The target, a bacterial acyl-CoA thioesterase: MTAKKSAEGHPAPLTHTTRVTVRFKEADALGIVWHGNYVTYLEDARQELGVRIGLSYEDFLDQGYFAPLVDLKIQYKAPARYGDKLDVTATMHYADVPKLVTSYELRRARDGMLLATAETTQVLTTRQGELVLNFPPFFDKVRQAWLRGEIKGGAAQPSPFA

The starting design, an 80-residue minibinder: GPEGPIVDSAYYENDRYAVLLEAYYNKKGEAVSDVYVYRVDRRGRLHLKSYQRVPLKSDDMKRAFDELVDLVLLVYLGIR

Computed backbone of the complex, before any changes:
């Protein structure tokens, strides 16, 4: 699926690529990765991106929030196999409401073949489970830096994507 | 309640929840939305579960409102 086009005035999405190695447990007897294990690869990439930009799982927890996943789409293009190294590129898209929309490309590292695409949506809740509709201050700080092109969480400096 | 004329609104309901969003400009001229979430009981009666007033932080108030509606619908009604 083509990601929703950014609205006019939205900042460029934030991206990070995580290298993962398919573990023996993740594949069946034919060496093919079970479709459910792809979620773990998405989670690894999303967490690394979050750490770089200040929106990690720990950042939310430290501030008293959960960021539960409420939507997941995966399109399987070609099988990942035991022994593969995967480049998982997570791309977070700007939103004017407190949600986290992340798209993913999973590619085999040795040849760049696209194996899967995905998209996740997380919302914020309080520890009591109430939906958060106003940006918490720490998230708003990241959002404002993103709007100004000043995000440093995932890279040495803000950069346009080539 | 609204502090000025309502300029956009959305209401949706299923057998568990009803949501009402009302967009207006407050007394300072800032775009905001009131967001009401109701639980629907077995007899179809509505019980207020939460109320929040949310700034519509965008140069395009309609887009910001629609985005807020989409978030609320996703969570309570499972609609994309």
């Amino acid at each position: 699926m083509t990601a929703k086009k950014s609205a006019e005035g939205h900042p460029a999405p934030l991206t990070h690529t995580t290298r993962v190695t398919v573990r023996f447990k993740e594949a069946d007897a034919l060496g093919i990765v079970w479709h459910g294990n792809y979620v773990t690869y998405l989670e690894d990439a999303r967490q690394e991106l979050g750490v770089r930009i200040g929106l990690s799982y720990e950042d939310f927890l430290d501030q008293g929030y959960f960021a539960p996943l409420v939507d997941l789409k995966i399109q399987y293009k070609a099988p990942a196999r035991y022994g593969d190294k995967l480049d998982v590129t997570a791309t977070m898209h700007y939103a004017d409401v407190p949600k986290l929309v992340t798209s993913y490309e999973l590619r085999r590292a040795r040849d760049g073949m696209l194996l899967a695409t995905a998209e996740t949506t997380q919302v914020l809740t309080t520890r009591q489970g109430e939906l958060v509709l106003n940006f918490p201050p720490f998230f708003d700080k990241v959002r404002q830096a993103w709007l100004r092109g000043e995000i440093k969480g995932g890279a040495a400096q803000p950069s346009p994507f080539a | 309640g609204p502090e000025g004329p309502i300029v956009d609104s959305a209401y949706y309901e299923n057998d568990r929840y009803a949501v009402l969003l009302e967009a207006y400009y407050n007394k300072k001229g800032e775009a905001v939305s009131d967001v009401y979430v109701y639980r629907v009981d077995r007899r179809g009666r509505l019980h207020l579960k939460s109320y929040q007033r949310v700034p519509l932080k965008s140069d395009d108030m309609k887009r910001a409102f629609d985005e807020l509606v989409d978030l609320v619908l996703l969570v309570y009604l499972g609609i994309r």

The site centred on a hydrophobic patch formed by the target's loop residues Val97, Leu131 and Leu133 and strand residues Val70 and Val123, with Lys73, Asp96, Asp140 and Arg143 supplying charge nearby. The binder covered it mainly with its first helix and its third and fourth strands. None of these binders was made or tested; both structures and binding effects are predictions. Each mutant was built on the best design so far, and every swap was in the binder.

## Mutant 1: Glu67Trp

Glu67, on the binder's helix, lay against the target's Ala95, Asp96 and Val97, hydrogen-bonding to the Asp96 backbone despite their like charges. Versus the starting design, the Glu67Trp mutant was predicted to be the weaker binder. The indole touched the target's His10 and Asp96 but gave up the hydrogen bond, Ala95 and Val97, which probably cost more than relieving the repulsion gained.

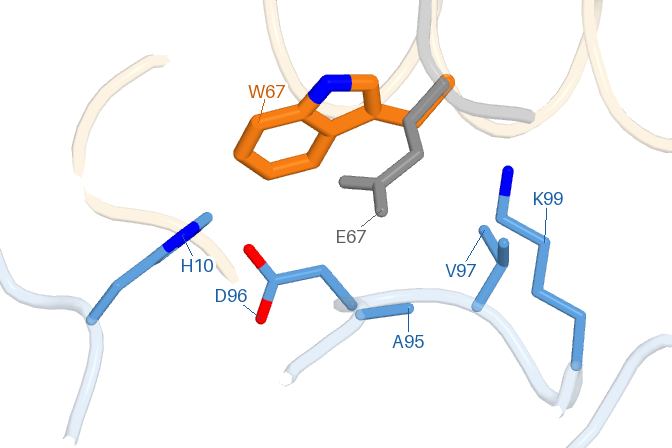
Glu67Trp, with the old side chain in gray, the new one in orange, and target residues His10, Ala95, Asp96, Val97 and Lys99 in blue. The close-ups each come from a single predicted structure, whose polar contacts are dashed; the text counts only contacts that most of the models share.

## Mutant 2: Gln52Trp

On the fourth strand, Gln52 hydrogen-bonded to the backbone of the target's Leu131 and rested on Leu133. Swapping it for tryptophan tightened the modelled hold, and Trp52 was carried forward. It kept both contacts and added packing against Leu131, plausibly burying more of the leucine pair. Elsewhere, binder Ser58 and Arg63 reached target Asp96 and His10 respectively, while binder Arg53 lost its backbone hydrogen bond to target Asn134.

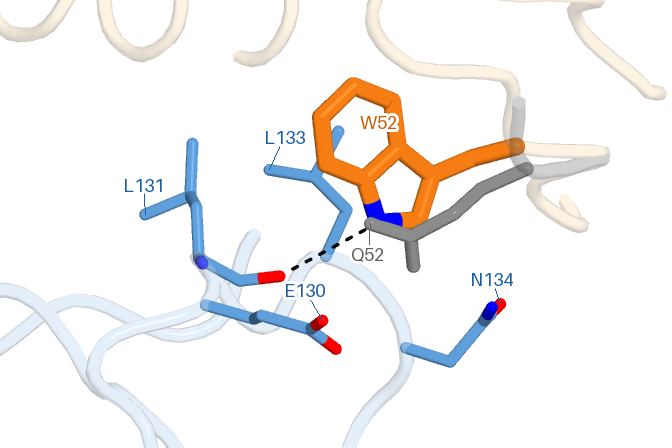
Gln52Trp beside the target's Glu130, Leu131, Leu133 and Asn134.

## Mutant 3: Val72Trp

The helix residue Val72 sat against the target's Leu133. In terms of predicted binding, Val72Trp was a large step backward from the best design so far. The mutant could not be placed reliably on the target, so there were no new contacts to read. I suspect there was no room for an indole among the side chains surrounding Leu133.

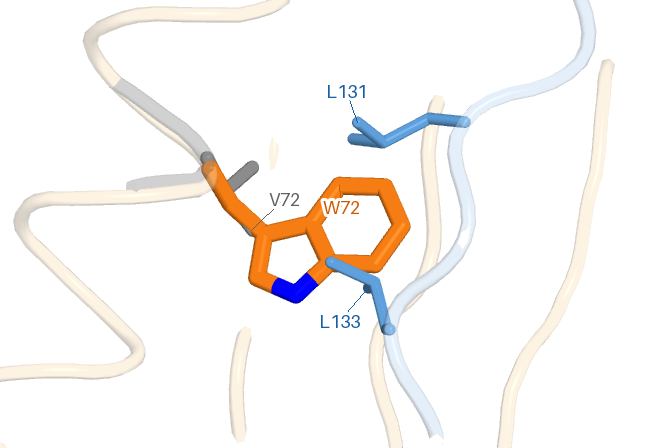
Val72Trp laid onto the earlier design's pose, with the target's Leu131 and Leu133.

## Mutant 4: Tyr36Arg

Tyr36, on the third strand, had no lasting contact with the target. Versus the best design so far, Tyr36Arg was expected to bind about equally well, and it was not kept. The arginine found no partner either, which probably explains the indifference.

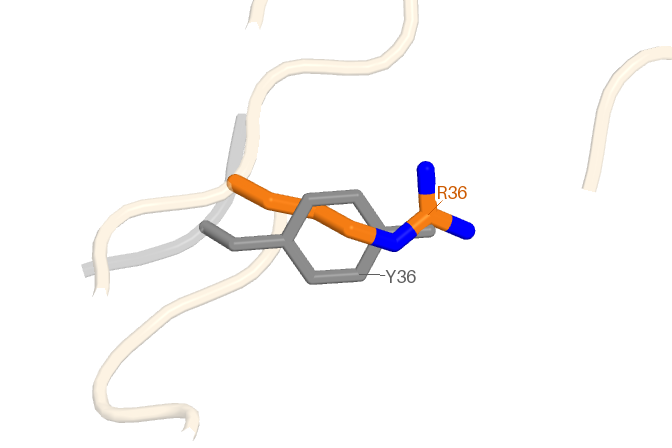
Tyr36Arg, with no target residue near enough to draw.

## Mutant 5: Lys57Pro

The loop residue Lys57 formed a salt bridge with the target's Asp140 and a backbone hydrogen bond to Arg143, whose positive charge lay close to its own. With proline there, the computed hold was neither tighter nor looser, so lysine stayed. Pro57 only grazed target Asp96, and binder Ser58 and Glu67 lost hydrogen bonds to Asp96 and His10 respectively. Perhaps these polar contacts were worth little, or relief from repulsion offset their loss.

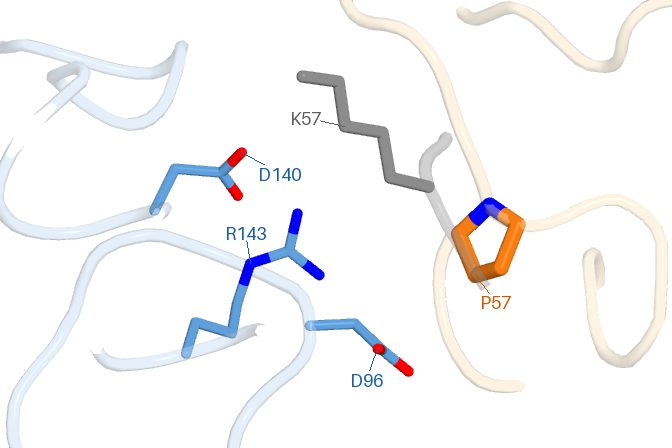
Lys57Pro with the target's Asp96, Asp140 and Arg143.

## Mutant 6: Asp59Phe

Asp59, in the same loop, had no regular partner on the target. In terms of predicted binding, Asp59Phe was neither a gain nor a loss, and it was set aside. The ring lay on the target's Glu8 and Gly9, while binder Ser58 lost its packing against Asp96 and Glu67 its bond to His10. A glutamate and a glycine presumably offered little hydrophobic surface to bury.

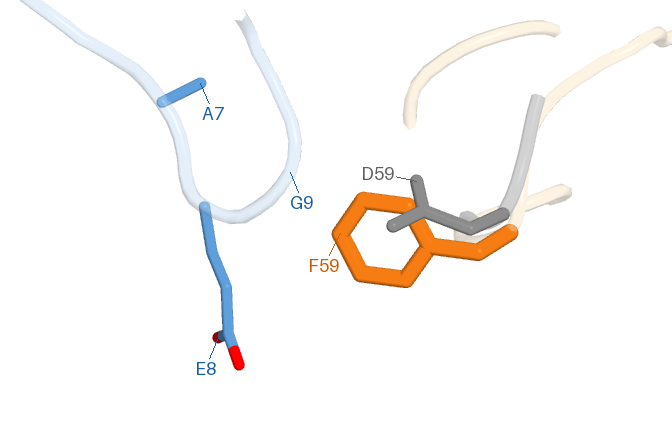
Asp59Phe with the target's Ala7, Glu8 and Gly9.

## Mutant 7: Trp52Ile

Trp52 covered the target's Leu131 and Leu133 and hydrogen-bonded to the Leu131 backbone. Versus the best design so far, Trp52Ile was predicted to be a far weaker binder. Isoleucine retained only Leu133. Hydrophobicity alone was apparently not enough: glutamine and tryptophan can both donate a side-chain hydrogen bond, whereas isoleucine has no donor and a shorter reach.

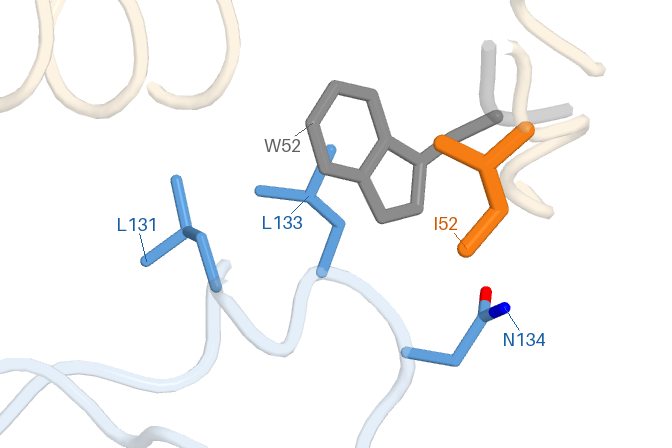
Trp52Ile beside the target's Leu131, Leu133 and Asn134.

## Mutant 8: Tyr36Arg, Lys57Arg and Met61Pro

Of the three residues swapped, only Lys57 engaged the target, at Asp140 and Arg143; Tyr36 and the helix residue Met61 made no persistent contact. Together, Tyr36Arg, Lys57Arg and Met61Pro tightened the predicted hold, and all three were carried forward.

Arg57 kept the backbone bond to Arg143 but showed no salt bridge in this model, and binder Arg53 regained its bond to target Asn134. Arg36 and Pro61 stayed off the interface, so the contacts explain little. Proline might have steadied the beginning of the helix, but no single swap can be credited, and Tyr36Arg alone had been neutral.

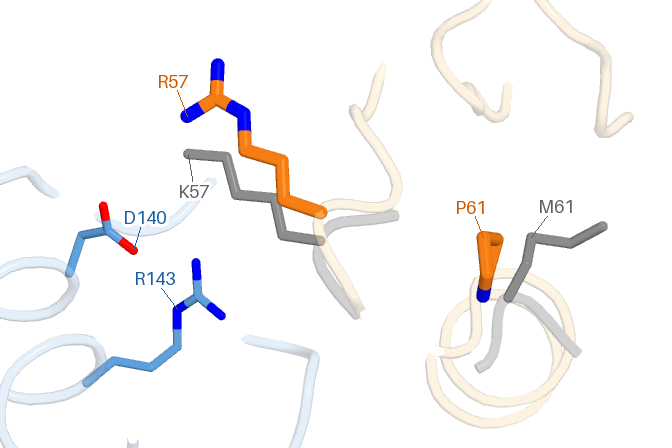
Lys57Arg and Met61Pro with the target's Asp140 and Arg143.

## Mutant 9: Pro55Leu

Pro55, on the fourth strand, just brushed the target's Asn134. In terms of computed binding, Pro55Leu was an improvement over the best design so far, and it was kept. Leu55 made a backbone hydrogen bond to Asn134. Proline lacks an amide hydrogen, so the gain may have come more from restoring that donor than from the leucine side chain. Binder Arg80 also gained a salt bridge with target Asp71, while Val72 slipped off the target's Leu133.

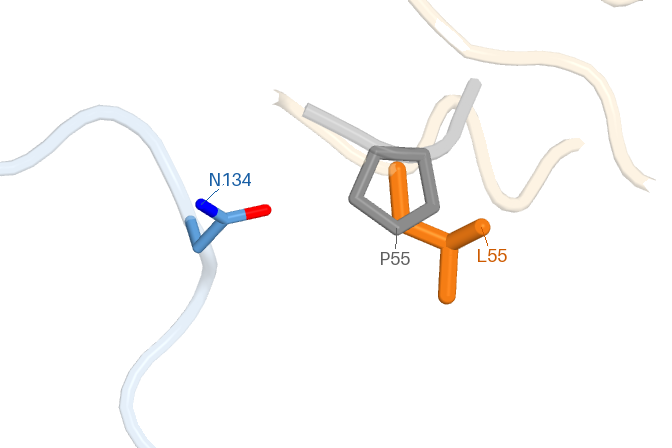
Pro55Leu beside the target's Asn134.

## Mutant 10: Asp59Asn

By now Asp59 made glancing contact with the target's Gly9. Versus the best design so far, Asp59Asn was predicted to be an equally good binder, and aspartate stayed. The asparagine made no consistent contact, suggesting that charge mattered little at this fringe position.

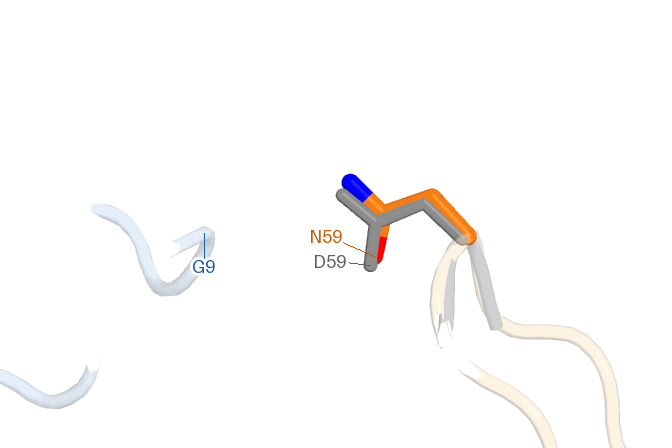
Asp59Asn with the target's Gly9.

## Mutant 11: Arg53Asn

Arg53 met the target's Asn134 through a backbone hydrogen bond. Swapping it for asparagine left the modelled hold about the same, and the swap was dropped. Asn53 made the same bond, as one would expect of a main-chain contact that does not use the side chain.

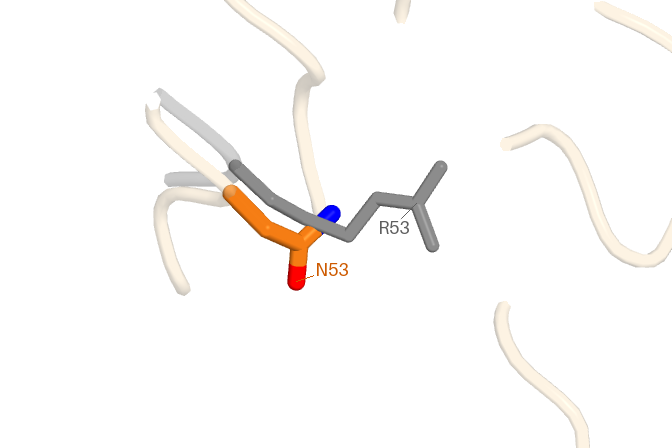
Arg53Asn, with no target residue close enough to be shown.

## Mutant 12: Asp60Tyr

The loop residue Asp60 scarcely reached the target's Asp96. For predicted binding, Asp60Tyr was neither a gain nor a loss, and it was not adopted. The tyrosine settled against target Gly9. As at position 59, laying a ring on that stretch of loop seemed to buy little.

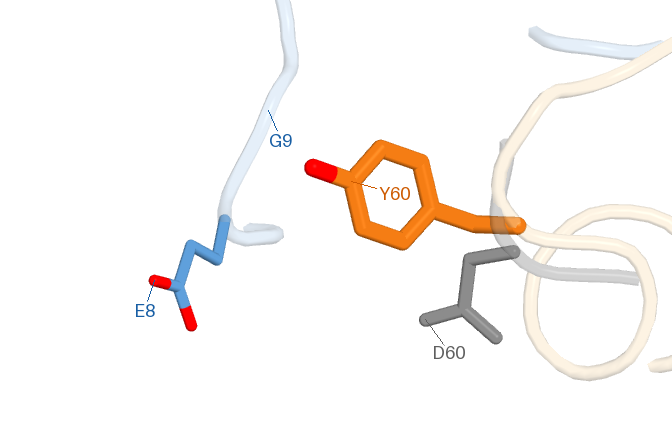
Asp60Tyr with the target's Glu8 and Gly9.

## Mutant 13: Val35Tyr

From the third strand, Val35 pressed on the target's Leu133. Versus the best design so far, Val35Tyr was expected to bind far more weakly. No trustworthy arrangement of the complex emerged, so the reason is conjecture. As with Val72Trp, a large aromatic probably overfilled a space suited to valine.

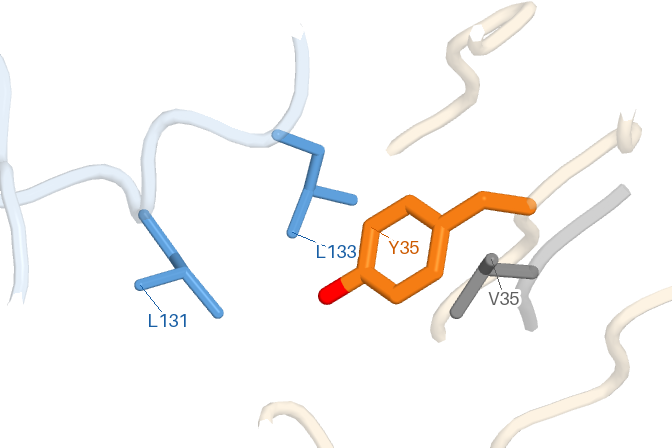
Val35Tyr with the target's Leu131 and Leu133.

## Mutant 14: Glu67Asp

At this stage Glu67 hydrogen-bonded to the target's His10 and the Asp96 backbone, and leaned on Asp96 and Val97. Shortening it to aspartate made the predicted hold neither tighter nor looser, so glutamate remained. Asp67 kept the backbone bond and the Val97 contact, but traded His10 and the packing against Asp96 for a salt bridge with target Lys99. The exchange seems to have been even, and it preserved the backbone bond that tryptophan had lost.

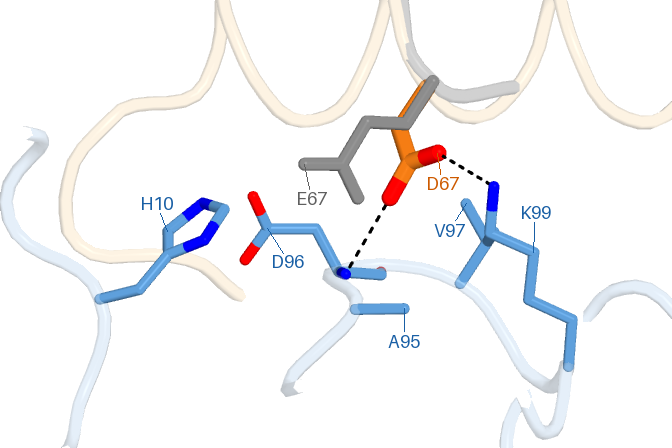
Glu67Asp among the target's His10, Ala95, Asp96, Val97 and Lys99.

## Mutant 15: Glu67Asp, Leu68Lys and Arg80Val

Glu67 held the contacts just described, its helix neighbour Leu68 lay on the target's Val97 and Leu133, and the terminal Arg80 paired with target Asp71. In terms of predicted binding, combining Glu67Asp, Leu68Lys and Arg80Val was a large step backward.

The binder shifted on the target. Lys68 hydrogen-bonded to Asn134 and the Leu133 backbone, Asp67 was left with only the like charge of Asp96, and Val80 hardly met the target. Binder Arg53 and Arg57 lost their polar bonds too. Putting a charge into the hydrophobic patch is my main suspect, since Glu67Asp alone was tolerated, but the effects of Leu68Lys and Arg80Val were never separated.

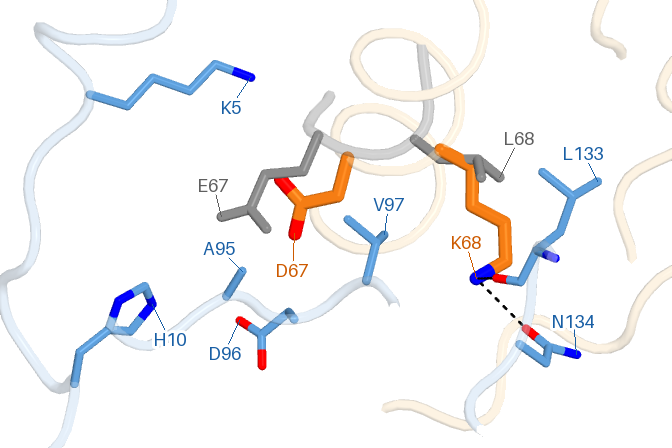
Glu67Asp and Leu68Lys with target residues including Asp96, Val97, Leu133 and Asn134.

## What the target wants

The best design overall was mutant 9, which carried Tyr36Arg, Gln52Trp, Pro55Leu, Lys57Arg and Met61Pro. It was predicted to bind far better than the start, with a confidently modelled interface.

Its sequence: GPEGPIVDSAYYENDRYAVLLEAYYNKKGEAVSDVRVYRVDRRGRLHLKSYWRVLLRSDDPKRAFDELVDLVLLVYLGIR

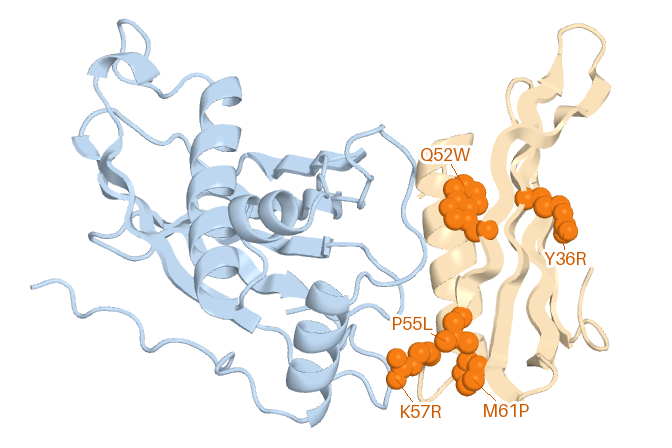
The final complex, with the target in pale blue, the binder in pale orange, and side chains that differ from the start as orange spheres.

The predictions favor a close-fitting hydrophobic face. In the final model, binder Val35, Trp52, Val54, Leu68 and Leu71 surrounded the target's Leu133, with the two leucines also covering Val97. Binder Trp52, Val75 and Tyr76 covered target Leu131, and Leu74 met target Val70. Tryptophan was the best residue tried at 52, probably because it both packs and donates a hydrogen bond.

Around that core, they favor backbone hydrogen bonds from binder positions 53 and 55 to target Asn134, with leucine preferred to proline at 55, and glutamate or aspartate at 67 to bond with the target's Asp96 backbone. Binder Arg57, Arg63 and Arg80 ended up paired with target Asp140, Asp96 and Asp71 respectively, though none of these salt bridges was shown to be essential. Single swaps at 36, 53, 57, 59 and 60 made little difference.

They argue against large aromatics at 35, 67 or 72, against a side chain at 52 that cannot reach the target's Leu131, and, less certainly, against a charge in place of the binder's Leu68.